# Shaping an antibody interface against a BON domain-containing protein

The target is a BON domain-containing protein from Ancylobacter, possibly a single domain of it. Its binding site is mostly helical, with a few loop residues, and mixes hydrophobic and charged side chains.

Target sequence: MQDAALYRRLRDAVDHAVDQAWEGAEVDVGICPDKGIITLTGRVSSRGVQILIEDAVGRLAGDFTIVNQVKVEPLLCHRAVRFH

The binder starts as this antibody Fv: VH: EVQLLESGGGLVQPGGSLRLSCAASGFTFSSYVFSWVRQAPGKGLEWVSSITPRGRRTYYADSVKGRFTISRDNSKNTLYLQMNSLRAEDTAVYYCARSSSDWWGLGQTLEVWGQGTTVTVSS VL: QAVLTQPASLSASPGASASLTCTLRSGIDVDFFFIYWYQQKPGSPPQYLLRYYSDSHKQQGSGVPSRFSGSKDASANAGILLISGLQSEDEADYYCMIRYKKREVFGGGTKLTVL

In silico complex, binder last:
């Protein structure tokens, strides 16, 4: 099964969704074709971005199950662990 | 009353420098994303640069990257645009604009605009 | 190739409807973007009208009449600004915008004439 094209479309859709937040976001997309699973992991600064990512991926997912493990970490918490 | 007032425009020769200011009043300045958007005479809108509320991230159009620097002083409620190595194609009205977000932090908009300041780059 | 394409001009009669299009470049799918709309009258700064992503993710600008609405035409790969019940004060330049690759990208604008 060749899923490189699906991964690229998913990556683009996630990138467009995170562009809605001005502050940093780190979201990784994984595909497990044998199990029909798409995984989303990482951090975003708002619940709205978290929801938009799942919506965007859902438009491309077909019959894949989406496992959304993206965490909402407000910007101050995201920036607090920088350097000692 | 929410207001944005640009200043610092003028006539400058190619290769010169100019610093634009945008004074804000009537709202909590430090809570918003700000942008510079320009409009050349008889032309459309062109986004120039944006800066996040604490100034930790800045973004630039490819046409100005490396030449322009956006900054803000939250203690003075003022947005700045330092323009270096100016070119004739930088001639425009420069607007500052405040972005808002919805309750989800999505879809930030350029909802409040200043009246603009004119920059003319010519010999 | 421009990221957003708008027709340069459009004319419509008072009381009619105008449908302004904002077409995204091939390879950029309109379904995944908020489409922002701005009005600009001569000698004035632009004013925010509305944004549209979907019926569940849309927002009308403060004080903007409900006769302005946003939508998408997926088959045309375009965002749509609909202005119903056209009035003479609707004569203006209209710009669409998207956030793409962390940049704000404007269309070229449409001059709407109300005849």

All structures and changes in binding described here are predictions, not measurements. Numbering is sequential along each chain. Antibody residues are always marked heavy or light, and unmarked residues belong to the target. Each variant is compared with the baseline, the best design so far.

## Light CDR3 and its neighbors

With heavy S50→G / light E104→R, computed binding goes down sharply. Both original residues, in heavy CDR2 and light CDR3, only graze W22, and the variant has no reliable docked structure. A more flexible backbone or a bulky charge reversal could be responsible, but such faint contacts do not explain the loss.

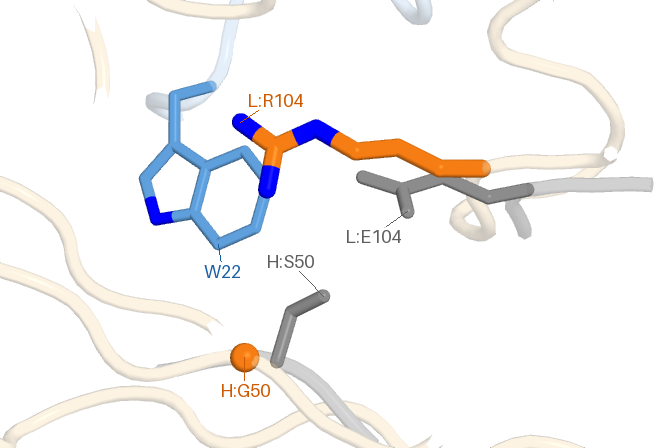
Heavy S50→G / light E104→R beside W22, with old side chains in gray, new ones in orange and target residues in blue. Throughout, dashed lines are the polar contacts of just the one model drawn; the description keeps to bonds found in a majority of the models.

Light R99→S, in CDR3, is expected to reduce affinity. The arginine hydrogen-bonds to the backbone of D19 and Q20 and lies against W22. The variant cannot be placed with confidence, but serine is probably too short to span these residues.

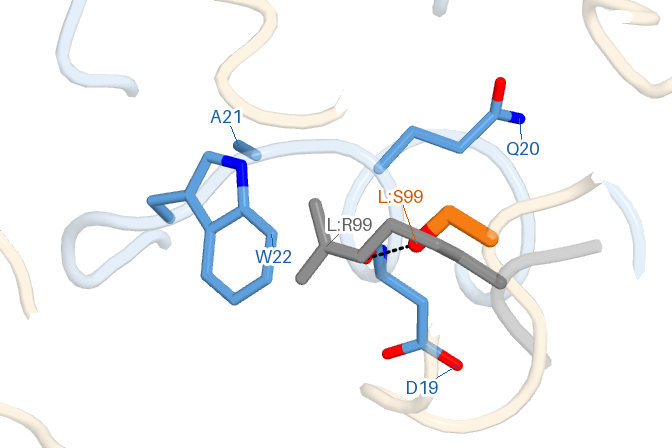
Light R99→S with D19, Q20, A21 and W22.

Further along that loop, light Y100→V / light K102→N is far inferior by the score. The tyrosine rests on H16, and the lysine forms a salt bridge with D19. No dependable pose emerges without the ring and the positive charge, and either loss could matter.

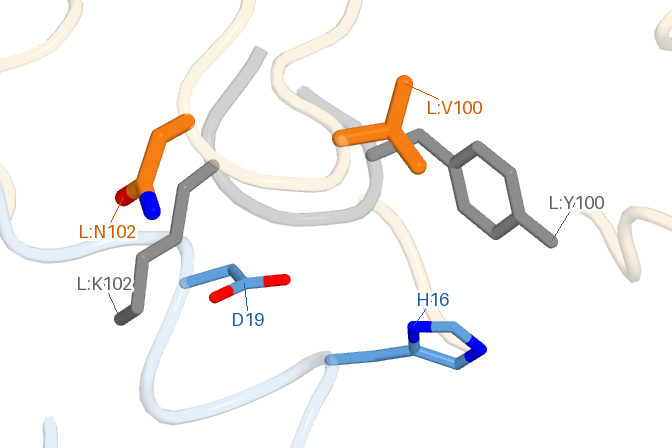
Light Y100→V / light K102→N with H16 and D19.

Light Y53→V / light R99→E sends computed binding steeply down and leaves the pose uncertain. In CDR2, valine replaces a tyrosine that covers L52 and hydrogen-bonds to D55. Glutamate, meanwhile, cannot donate arginine's hydrogen bonds and may be repelled by D19.

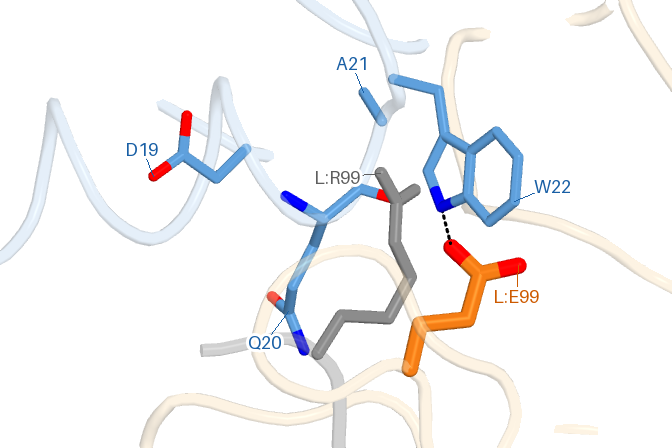
Light R99→E with D19, Q20, A21 and W22.

Heavy T52→V / light E104→D is expected to enhance affinity. In heavy CDR2, valine meets E23 as threonine does, with a methyl in place of the hydroxyl. The shorter aspartate keeps its charge but gives up a faint touch on W22. These contacts reveal neither the cause nor which substitution helps. Both enter the baseline.

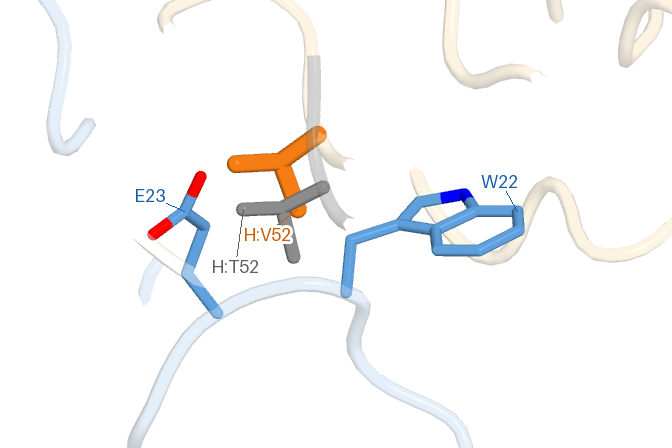
Heavy T52→V beside W22 and E23.

## The aromatic residues and the surrounding rim

Light F33→T / light Y53→T proves much inferior by the score. In the baseline, these CDR1 and CDR2 rings lie against H16 and L52, respectively. The variant has no trustworthy pose, plausibly because small, polar threonines cannot cover the same helical surface.

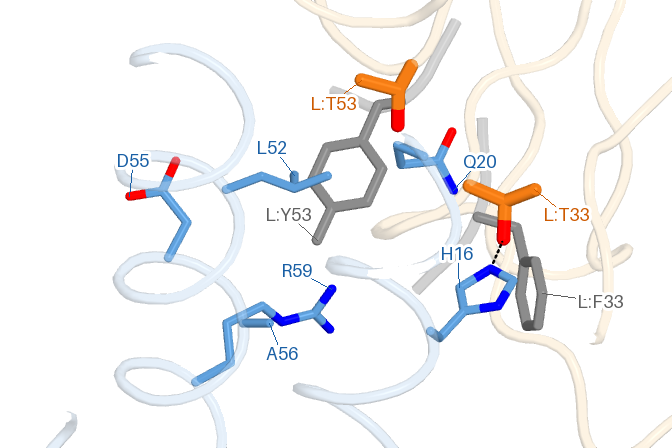
Light F33→T / light Y53→T with H16, Q20, L52, D55, A56 and R59.

In heavy CDR3, heavy W104→L / heavy Q108→G leaves computed binding about level. Leucine retains a backbone hydrogen bond to S46 but loses another with G48, along with tryptophan's packing against G48 and I51. Glycine drops the glutamine's contact with W22, while light R99 gains packing against D19. The two side chains appear dispensable, though the variant is not kept.

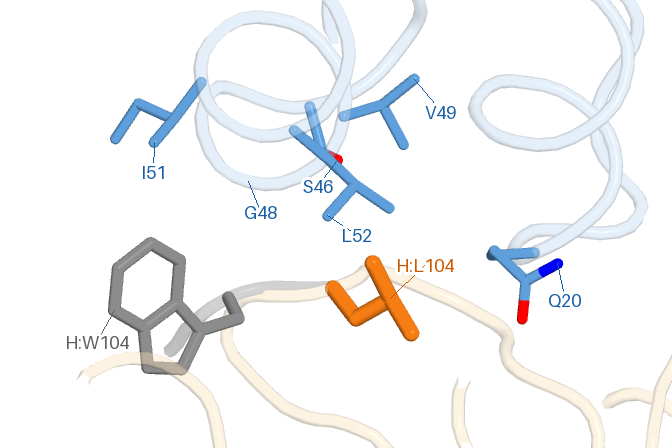
Heavy W104→L with Q20, S46, G48, V49, I51 and L52.

A large reduction in affinity is expected from light F34→L / light Y53→D. Both original rings press against L52, and the model finds no convincing arrangement without them. Reduced hydrophobic cover is one possible cause, and a new negative charge near D55 is another.

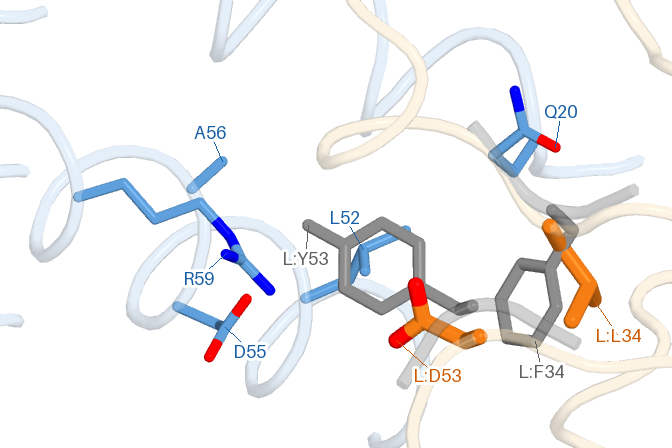
Light F34→L / light Y53→D laid onto the earlier design's pose, with Q20, L52, D55, A56 and R59.

Heavy G107→S / light D31→R is comparable by the score, so the baseline stands. Serine brushes Q20, where glycine has no stable contact. The arginine in light CDR1 skims R59 and L60, whereas aspartate skims only R59. Heavy W104 also loses its backbone hydrogen bond with G48. Contacts this marginal may explain why even a charge reversal is tolerated.

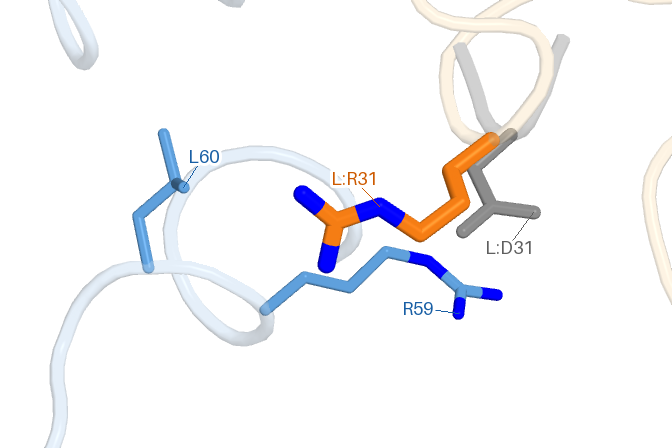
Light D31→R near R59 and L60.

Little change in affinity is expected from heavy R57→T / heavy G107→L. The CDR2 arginine loosely borders W22, E23 and G24, while threonine packs against E23 and hydrogen-bonds to it. Leucine just reaches Q20. Heavy W104 loses its G48 backbone bond and its I51 contact, perhaps offsetting these gains. Neither substitution is retained.

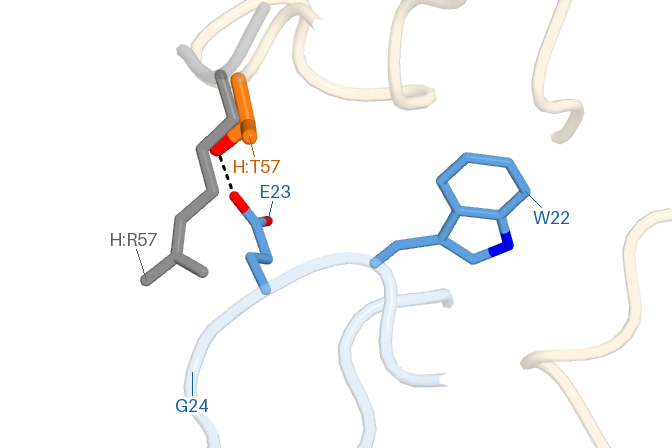
Heavy R57→T with W22, E23 and G24.

## Light CDR1 against the helices

Computed binding holds roughly steady with light F33→L. Leucine takes over the ring's contact with H16, suggesting that a sizable hydrophobic side chain suffices here. New contacts appear elsewhere, from the light D31 backbone to R59, light H57 to L52 and light R99 to D19, but bring no net benefit. The baseline keeps phenylalanine.

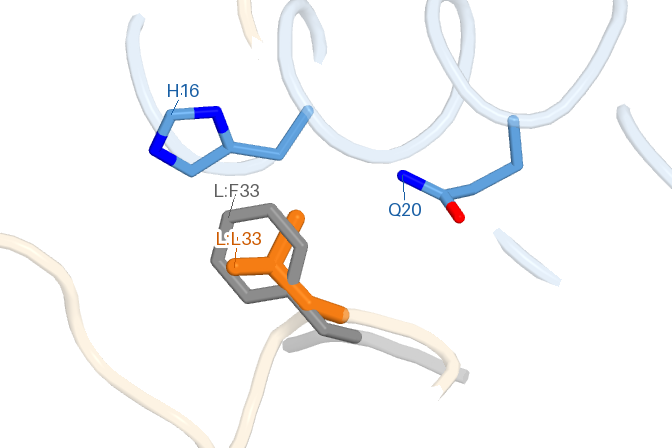
Light F33→L beside H16 and Q20.

Light F32→M is expected to reduce affinity greatly. This phenylalanine nestles among A13, A56, R59 and L60, and the methionine variant cannot be docked reliably. Hydrophobicity alone seems insufficient: a flat, rigid ring probably fills the space over the two small alanines better than a flexible chain.

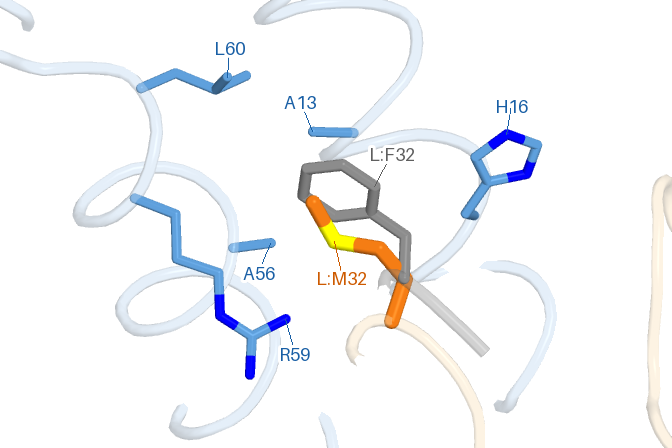
Light F32→M among A13, H16, A56, R59 and L60.

Light F34→S is inferior by the score. Packing against L52 gives way to a backbone hydrogen bond to Q20. The light F32 backbone also bonds to Q20 and light K102 settles against D19, while heavy W104 loses its bond to S46. The added contacts apparently do not repay what is lost, including the cover over L52.

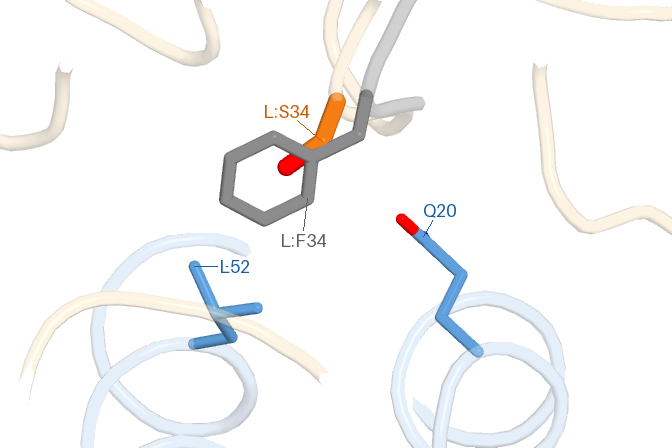
Light F34→S with Q20 and L52.

## The CDR2 edges and the CDR3 loops

With heavy R57→S, computed binding goes up, and the substitution joins the baseline. Arginine's loose association with W22, E23 and G24 shrinks to a slight touch on E23. Elsewhere, light Y53 gains packing against D55, as do light R99 and light K102 against D19. A very small residue may let the interface settle more closely. The earlier threonine brings no such benefit, but it is branched and paired with another substitution.

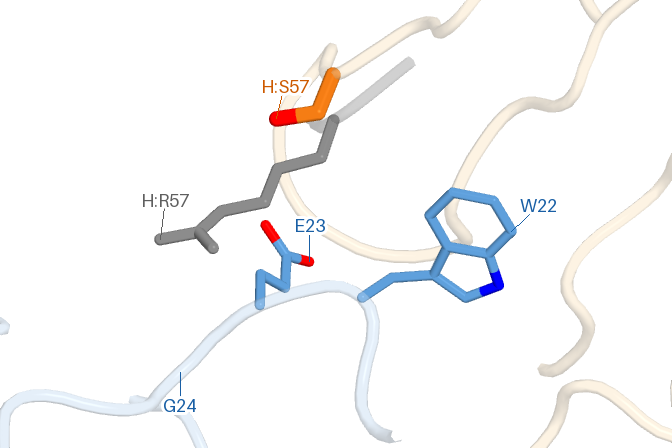
Heavy R57→S with W22, E23 and G24.

Heavy G107→P / light H57→M is superior by the score, and both are carried forward. Proline rests against Q20, which glycine does not steadily reach, and may stiffen heavy CDR3. In light CDR2, methionine stretches across I51, L52 and D55, where histidine only grazes I51. Backbone hydrogen bonds form from heavy G105 to G48, light D31 to R59 and light F32 to Q20, although heavy W104 loses its packing against G48 and I51. Either substitution, or both, could account for the gain.

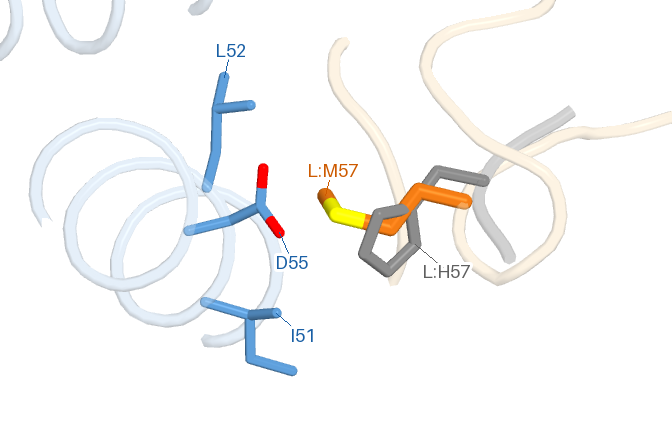
Light H57→M with I51, L52 and D55.

Computed binding goes down markedly with light R99→F. Phenylalanine still lies against D19, Q20 and W22 but cannot make arginine's hydrogen bond to the Q20 backbone. Heavy W104 and heavy Q108 regain packing, while the hydrogen bonds from heavy G105 to G48 and from light D31 and light Y53 to R59 disappear. Together with the serine and glutamate variants, this suggests that the position needs both reach and a hydrogen-bond donor.

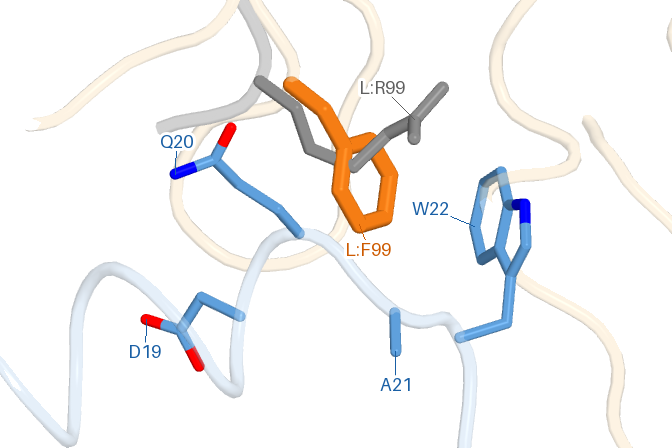
Light R99→F with D19, Q20, A21 and W22.

## The whole interface

The best design carries heavy T52→V / heavy R57→S / heavy G107→P / light H57→M / light E104→D. It is far superior to the start by the score, and its interface is predicted with confidence.

Final sequence: VH: EVQLLESGGGLVQPGGSLRLSCAASGFTFSSYVFSWVRQAPGKGLEWVSSIVPRGRSTYYADSVKGRFTISRDNSKNTLYLQMNSLRAEDTAVYYCARSSSDWWGLPQTLEVWGQGTTVTVSS VL: QAVLTQPASLSASPGASASLTCTLRSGIDVDFFFIYWYQQKPGSPPQYLLRYYSDSMKQQGSGVPSRFSGSKDASANAGILLISGLQSEDEADYYCMIRYKKRDVFGGGTKLTVL

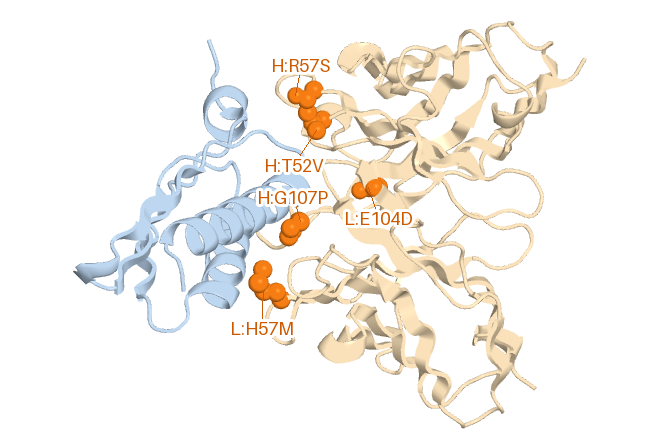
The final complex, with the target in pale blue, the binder in pale orange and side chains that differ from the start as orange spheres.

The predictions favor an interface anchored by the light chain. The clearest preferences are phenylalanine at light 32 over A13, A56, R59 and L60, a large hydrophobic side chain at light 34 against L52, and arginine at light 99 bonding to the Q20 backbone. Tyrosine at light 53 also looks worth keeping, as does the light Y100 and light K102 pair, though all are changed only in combination. Light 33 accepts phenylalanine or leucine against H16.

Around this core, the predictions favor a small serine at heavy 57, valine at heavy 52 with aspartate at light 104 near W22, and proline at heavy 107 with methionine at light 57 against the helices. They argue against shrinking the rings over L52, trading the ring at light 32 for a flexible chain, or giving light 99 a short, acidic or purely hydrophobic side chain.